# Side-chain changes in a minibinder against an HxlR-type helix-turn-helix protein

The site considered here mixes exposed nonpolar side chains with arginine and lysine, and spreads them over helices, strands and a proline-containing loop. A binder has to cover the nonpolar surface without leaving charges or backbone polar groups buried and unpaired. The target was an HTH hxlR-type domain-containing protein from Actinomycetes, and the binder was a helical minibinder of 92 residues. All structures and outcomes below were predicted by computer, and none was verified in the laboratory.

Target sequence: MTSPRTTPPRTRWDHSNEAECRSASRALEVVGQRWAPGVLLALARGAERFTEIAASVTGISARMLTVRLKQLQDAGLVERTVVPTTPVSVRYGLSPRGADLVVALQPIADYVQRWDDDAAAPD

Starting binder sequence: SAEELLREFARIFREDEEEDPAVWITALEVFFDQPDRDDGLAARLIDRLGRAVGGDPEAREALREAYRLQRAYPGTSPEVLRALRRALRRRR

A model of the two together, with the target as the first chain:
């Protein structure tokens, strides 16, 4: 067999252990919740207010956005800050961990772009 | 838009009395962030939050913080302040 063409590329996963696999699975479960990537990306692009995030994530209901923001806060990816202005307002932002996660999502977006024309061509 | 969100929250409040306190707290955040907010609707949201707070320490802390901040803000209507006081008393 011709090794380079028919063999999948070697990755870190070739030598991963059970703990690493579980950690990767947990991260994907958080990011894989419906609307979660959209909310993270809205924050990365500068949305701070609940209304701004809702406008940026097309189709999300107020109830679902509330749930996702709470879940992302609990996961340490999003920070909620009360700003003591007049009037008082609430701001949402990425934590350092959340910002790092958004950067880590870029290869997935690149993967989708590489294969997107195949999805558009059939039938 | 802010108007679509406020209509959605108004619908939820009219139809569902057992919502997660996080939904009520978020609705208050949205209402207080609006320059022309409807203080009557805000007072109704606060009353519902007071019923839902129960033993949820995060919701109770948020309610107490809202009262402290709104009491300090000179534009806050008496109706909102009365609703916050009622909701805080329900803890006891």
């Amino acid at each position: 067999m011709t090794s380079p063409r028919t063999t999948p590329p070697r990755t870190r996963w070739d030598h991963s252990n059970e703990a690493e696999c579980r950690s990767a699975s947990r991260a994907l479960e958080v990011v894989g919740q419906r609307w979660a990537p959209g909310v993270l990306l809205a924050l990365a692009r500068g949305a701070e207010r609940f209304t701004e995030i809702a406008a940026s994530v097309t189709g999300i209901s107020a109830r679902m956005l509330t749930v996702r923001l709470k879940q992302l806060q609990d996961a340490g990816l999003v920070e909620r800050t009360v700003v003591p202005t007049t009037p008082v307002s609430v701001r949402y932002g990425l934590s350092p961990r959340g910002a790092d996660l958004v950067v880590a999502l870029q290869p997935i977006a690149d993967y989708v772009q590489r294969w997107d024309d195949d999805a558009a061509a059939p039938d | 838009s802010a108007e679509e969100l406020l209509r959605e929250f108004a619908r939820i409040f009219r139809e569902d009395e057992e919502e997660d306190p996080a939904v009520w707290i978020t609705a208050l955040e949205v209402f207080f962030d609006q320059p022309d907010r409807d203080d009557g609707l805000a007072a109704r949201l606060i009353d519902r939050l007071g019923r839902a707070v129960g033993g949820d320490p995060e919701a109770r802390e948020a309610l107490r913080e809202a009262y402290r901040l709104q009491r300090a803000y000179p534009g806050t209507s008496p109706e909102v302040l009365r609703a916050l006081r009622r909701a805080l008393r329900r803890r006891r």

Each candidate was made from the best design so far and compared with it. Residues of the target are labelled as such, and all others belong to the binder.

## 1. Positions 33 and 69

With D to E at position 33 and L to Y at position 69, predicted affinity rose. In helix 2, D33 had formed a salt bridge with target R49. The longer E33 instead lay against target S89 and hydrogen-bonded to the backbone of target V90. In helix 4, Y69 kept the leucine's contacts with target V82 and V88, while nearby Y73 lost touch with target P87. Either the glutamate's reach or the tyrosine's broader surface may have helped, and both changes were carried forward.

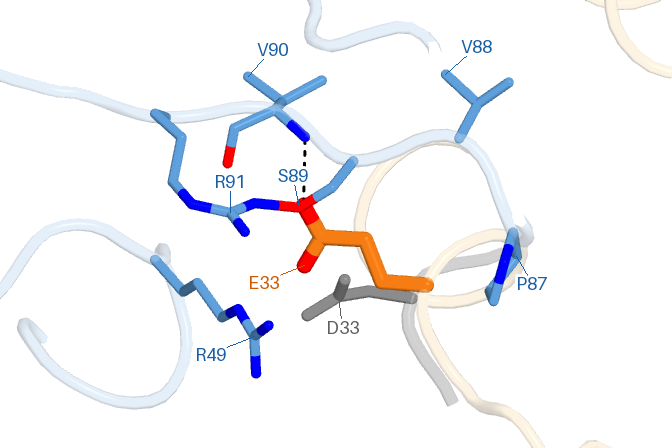
D to E at position 33 near target R49, S89 and V90, with the old side chain gray, the new one orange and target residues blue. Throughout, dashed lines are the polar contacts of just the one model drawn; the text follows the consensus of the predictions, so the two can differ.

## 2. Positions 9, 26 and 73

This candidate combined F to N at position 9, T to S at position 26 and Y to N at position 73, and was predicted to bind far more weakly. F9 in helix 1 had covered target F50 and A62, and T26 in helix 2 had also met target F50. Loop residue Y73 had rested on target T85, T86 and V88, hydrogen-bonding to the backbone of the first. The new complex could not be modelled with confidence. Each change removed nonpolar surface, a plausible shared cause, and none was kept.

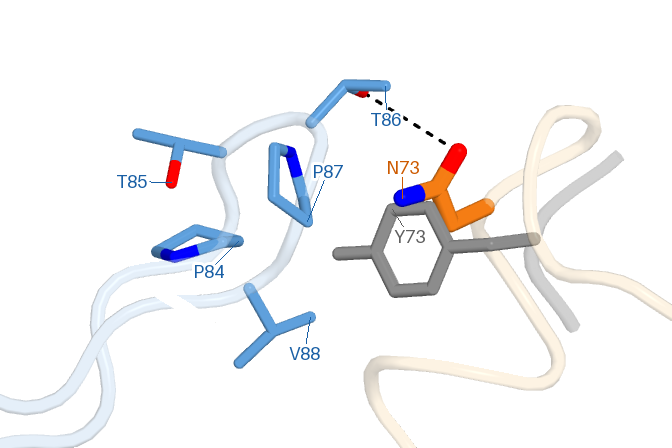
Y to N at position 73, beside the target loop from P84 to V88.

## 3. Positions 8 and 22

After E to Y at position 8 and A to S at position 22, predicted affinity fell sharply, and both were discarded. E8 in helix 1 had lain against target S61 and A62 and hydrogen-bonded to the latter's backbone, whereas A22 in helix 2 had only grazed target T66 and K70. No reliable binding geometry emerged. A carboxylate is a good partner for an exposed backbone amide, so its loss seemed the likelier cause, although the serine may have contributed.

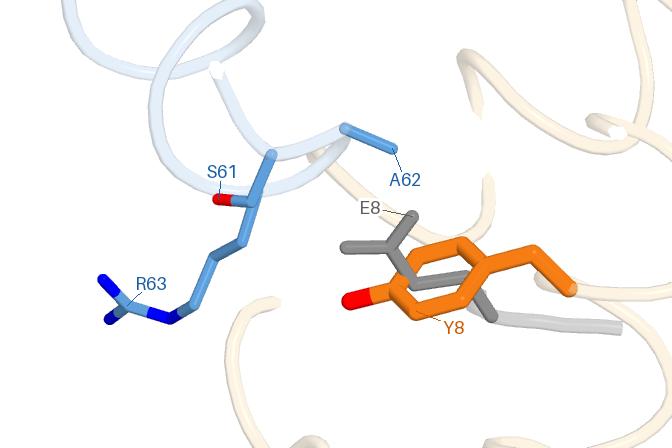
E to Y at position 8, with target S61, A62 and R63.

## 4. Position 70

Changing Q to L at position 70 gave a poorer predicted binder, so glutamine stayed. This helix 4 residue had made no consistent contact with the target, and the placement of the leucine candidate was uncertain. The contacts did not explain the decline.

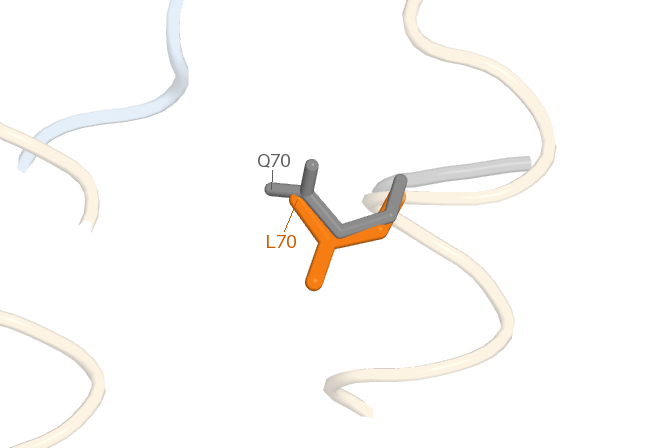
Q to L at position 70, with no target residue near enough to show.

## 5. Position 26

On its own, T to Y at position 26 was predicted to be highly damaging. The threonine had sat against target F50, which L5, F9 and V30 also surrounded in the starting design. With tyrosine there, the binder had no trustworthy position on the target. The large ring probably could not fit a space suited to a small branched side chain, and T26 was retained.

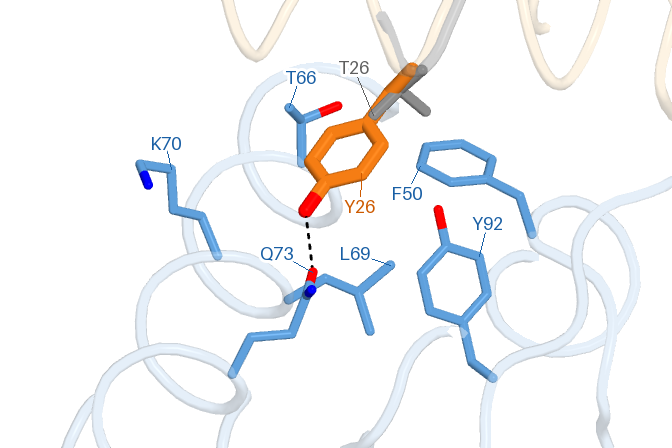
T to Y at position 26, among target F50, T66, L69, K70, Q73 and Y92.

## 6. Position 52

With A to L at position 52, the modelled interaction got stronger, and the change was adopted. Neither residue at this helix 3 position made lasting contact with the target. Leucine might have improved the binder's internal packing, but the interface contacts offered no explanation.

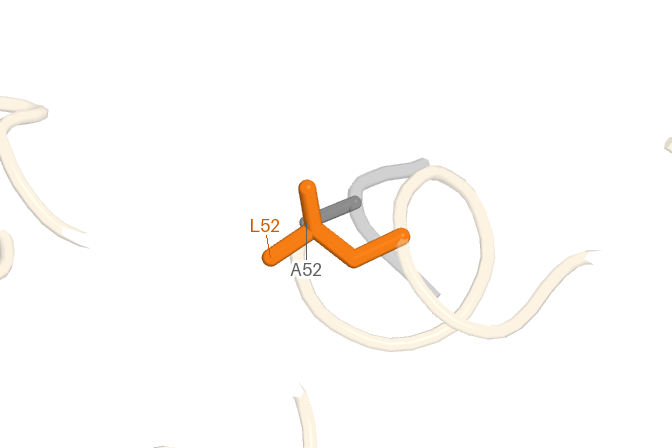
A to L at position 52, with the old binder laid onto the new pose and no target residue in range.

## 7. Positions 33 and 58

Pairing E to V at position 33 with E to Q at position 58 produced a much poorer predicted binder. E33 had contacted target S89 and bonded to the backbone of target V90, while E58 in helix 4 had formed a salt bridge with target K70. The new pose was too uncertain to interpret. A valine side chain cannot hydrogen-bond and glutamine carries no charge, so either loss could have mattered. Both glutamates remained.

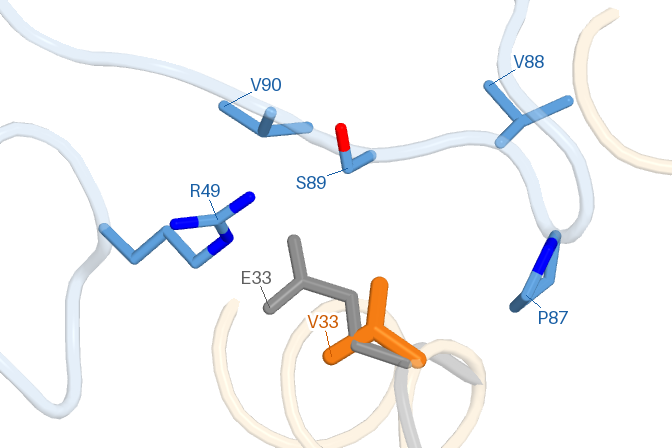
E to V at position 33, near target R49, S89 and V90.

## 8. Position 77

The candidate carrying S to P at position 77 was predicted to bind more weakly and was set aside. This loop position had no regular target partner before or after, so the contacts gave no reason. Proline restricts the backbone and lacks serine's hydroxyl, which may have disturbed the local fold.

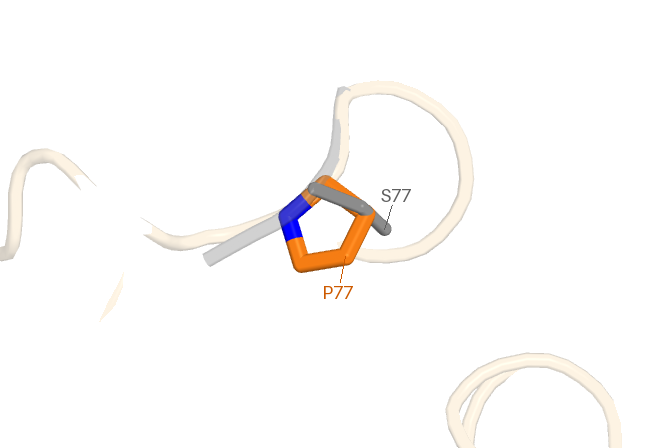
S to P at position 77, with no target residue close enough to draw.

## 9. Positions 12 and 18

Together, I to D at position 12 and E to D at position 18 made the modelled interaction much weaker. Loop residue E18 had lain along target R63 and formed a salt bridge with it, but the shorter D18 scarcely reached it. Position 12 in helix 1 brushed the same arginine in both designs. The lost bridge may have been responsible, as may the replacement of a nonpolar helical residue by aspartate, a poor helix former. Neither change was kept.

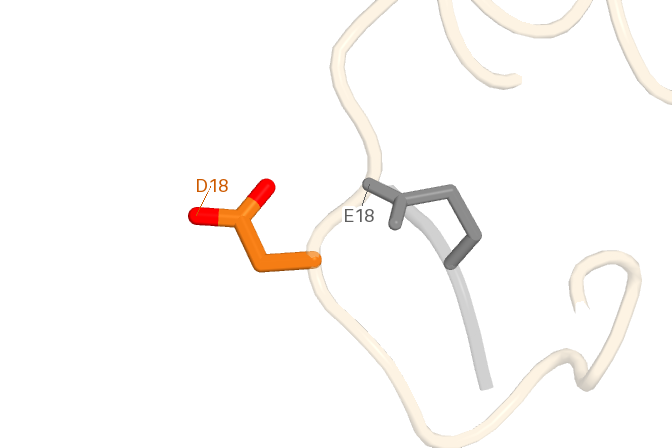
E to D at position 18, with the old binder laid onto the new pose and no target residue near enough to show.

## 10. Position 16

Following D to E at position 16, predicted affinity rose, and this candidate became the best design so far. The change lengthened a loop side chain by one methylene and preserved its charge. Neither version engaged the target consistently, leaving the gain unexplained.

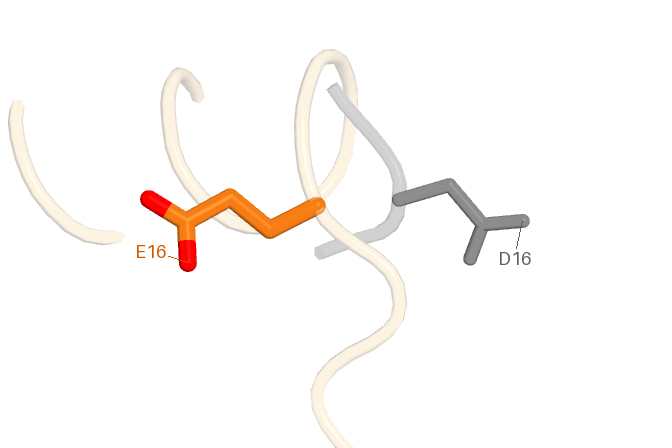
D to E at position 16, with no target residue within drawing distance.

## 11. Position 22

The change of A to I at position 22 was predicted to be damaging and was dropped. Isoleucine pressed against target T66, which alanine had only skimmed. V23 also gained contact with target T66, and A2 with target T51. However, E29 lost its hydrogen bond to target Y92, and V30 parted from target T51. The extra bulk may have shifted helix 2, so that packing gained in one place was paid for in another.

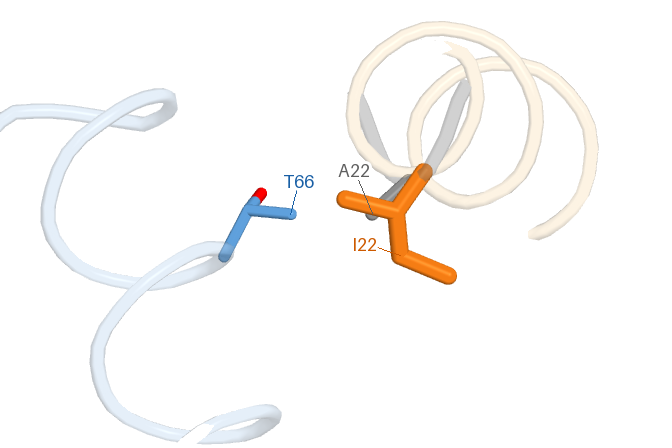
A to I at position 22, next to target T66.

## 12. Positions 18, 26 and 33

With E to P at position 18, T to E at position 26 and E to N at position 33, predicted affinity fell steeply. No dependable complex was obtained, and all three were rejected. Proline could not replace the salt bridge from E18 to target R63. Glutamate put a charge where T26 had met the ring of target F50. Asparagine was perhaps too short to reproduce the hydrogen bonds from E33 to target S89 and the backbone of target V90. These possible causes could not be separated.

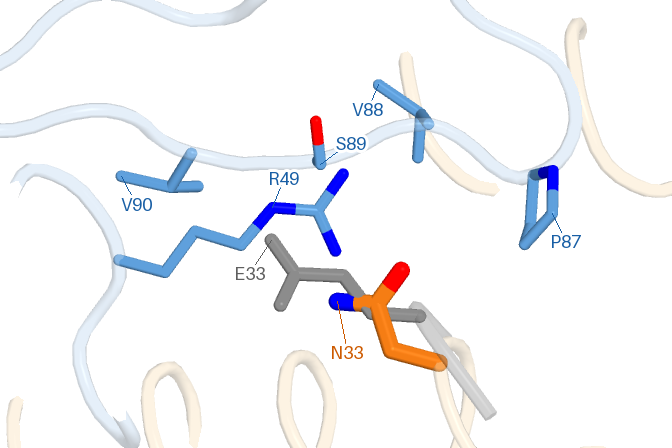
E to N at position 33, with target R49 and P87 to V90.

## 13. Positions 2 and 25

A candidate with A to V at position 2 and I to E at position 25 was predicted to bind much more weakly and went no further. V2 in helix 1 made fuller contact with target T51, while E25 in helix 2 lost the isoleucine's marginal contact with target R80. E33 lost its hydrogen bonds to target S89 and the backbone of target V90, although E58 no longer sat near the like charge of target D74. A charge at position 25 may have unsettled helix 2, but that change was not tested alone.

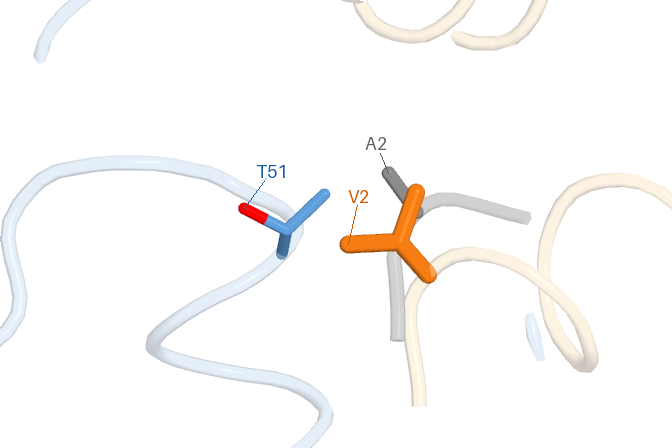
A to V at position 2, beside target T51.

## 14. Positions 5, 6 and 12

Three changes in helix 1, L to V at position 5, L to I at position 6 and I to L at position 12, gave a better predicted binder and were carried forward. V5 still met target F50 and T51 but no longer reached target A54 or A62. Position 6 had no steady target partner either way, and L12 touched target R63 less than I12 had.

Elsewhere, A2 settled against target T51, E18 against target R63, and E58 was no longer close to target D74. The E29 hydrogen bond to target Y92 and the V30 contact with target T51 disappeared. A small reseating of the binder could account for the gain, though no single change could be credited.

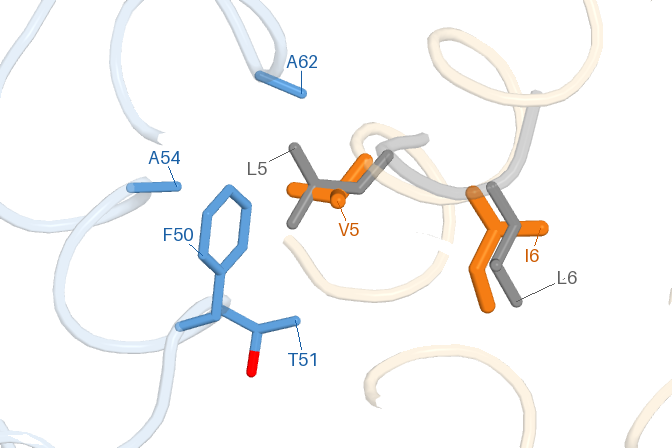
L to V at position 5 and L to I at position 6, with target F50, T51, A54 and A62.

## 15. Position 22

Repeated in this newer background, A to I at position 22 left predicted affinity about the same, and alanine stayed. A22 had lightly touched target T66 and K70. I22 only brushed target T66, against which T26 now rested. The contrast with candidate 11 suggested that the effect of bulk here depended on the surrounding residues.

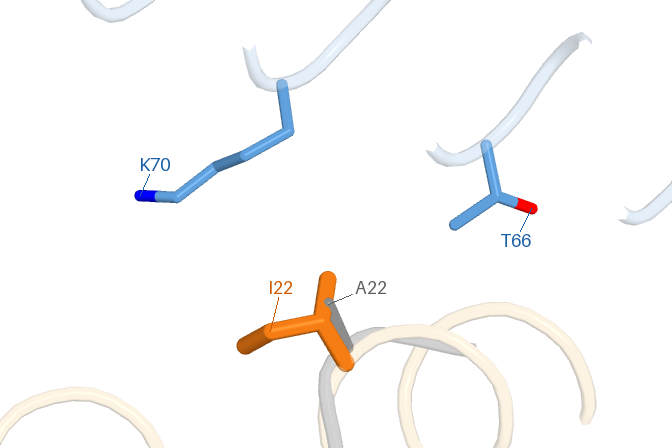
A to I at position 22, with target T66 and K70.

## 16. Positions 24, 29 and 59

The combination of W to L at position 24, E to F at position 29 and A to V at position 59 was predicted to be advantageous, and all three were kept. E29 in helix 2 had formed a salt bridge with target R80 and touched target V90. F29 gave up the bridge and covered both target V82 and V90, a nonpolar strand surface that plausibly suited an aromatic ring. Positions 24 in helix 2 and 59 in helix 4 had no persistent target contacts before or after, but may have contributed through the fold.

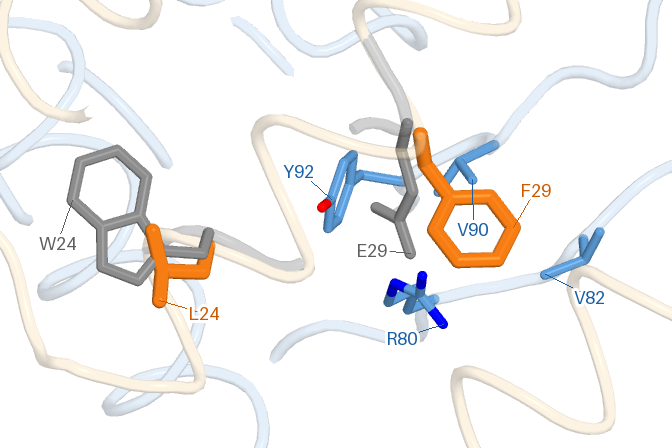
E to F at position 29 and W to L at position 24, with target R80, V82, V90 and Y92.

## 17. Positions 10, 32 and 70

Introducing A to R at position 10, F to L at position 32 and Q to L at position 70 was predicted to be tolerated, with no clear gain, so the best design so far stood. Position 10 in helix 1 remained without a steady target contact, and L32 in helix 2 preserved the contact with target V88. L70 lay against target P87 and V88, where glutamine had barely reached the latter. Its cost in candidate 4 may have depended on the background, or been offset here by the other changes.

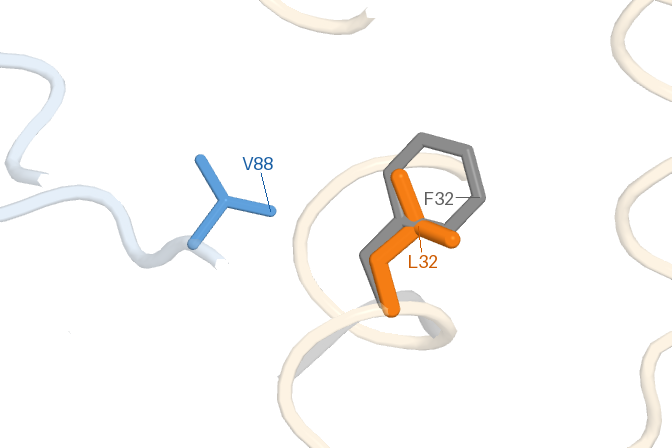
F to L at position 32, beside target V88.

## 18. Positions 23, 32 and 69

With V to Q at position 23, F to M at position 32 and Y to M at position 69, the modelled interaction got far weaker, and none was retained. In helix 2, V23 had contacted target T66 and F32 target V88. Y69 had spanned target V82, P84 and V88 and hydrogen-bonded to the backbone of target V82. The candidate could not be placed reliably. Methionine offers neither a flat ring nor a hydroxyl, and glutamine made a nonpolar position polar, so any of the changes may have contributed.

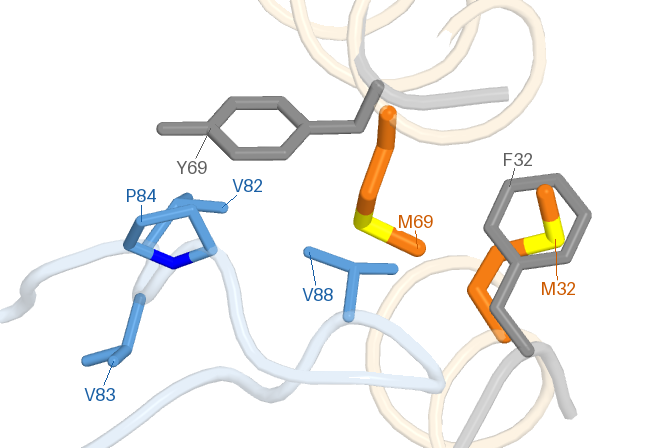
Y to M at position 69 and F to M at position 32, with the candidate laid onto the earlier design's pose near target V82, V83, P84 and V88.

## The final design

Candidate 16 was the best overall. It was predicted to bind far more tightly than the starting design, and its interface was modelled with confidence. It carried the changes from candidates 1, 6, 10, 14 and 16.

Final binder sequence: SAEEVIREFARLFREEEEEDPAVLITALFVFFEQPDRDDGLAARLIDRLGRLVGGDPEVREALREAYRYQRAYPGTSPEVLRALRRALRRRR

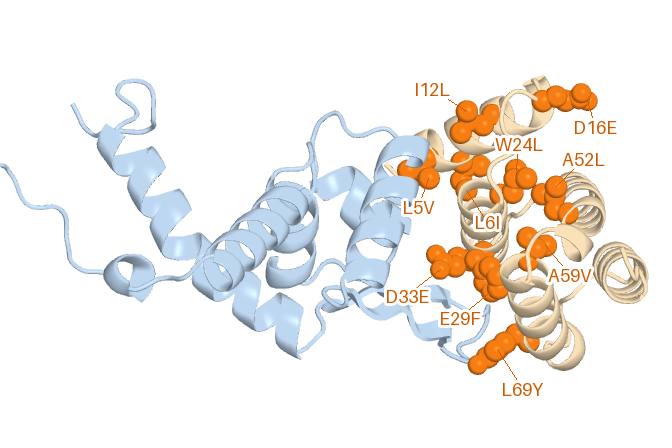
The whole final complex, with the target pale blue, the binder pale orange and side chains that differ from the start as orange spheres.

## What the predictions favored at this site

The predictions favored nonpolar cover over two patches. On the target's helices, V5, F9, T26 and V30 gathered around target F50, with a compact residue preferred at position 26, while V23 met target T66. On the target's strands and loop, the aromatic F29, F32, Y69 and Y73 together covered target V82, P84, T86, P87, V88 and V90. Leucine appeared acceptable at position 32.

Around these patches, the favored design used polar side chains with enough reach. E8, E33 and Y69 hydrogen-bonded to the target backbone at A62, V90 and V82, respectively, and E18, E58 and E65 paired with target R63, K70 and R80. Not every salt bridge was needed, since those of D33 and E29 were given up in better predicted binders.

The predictions argued against tyrosine at position 26 and proline at position 77, and gave no reason to enlarge A22 to isoleucine. Less certainly, because the changes came in groups, they disfavored shortening or neutralizing the glutamates at positions 8, 18, 33 and 58, removing the rings at 9, 69 and 73, and placing polar residues at 12, 23 and 25.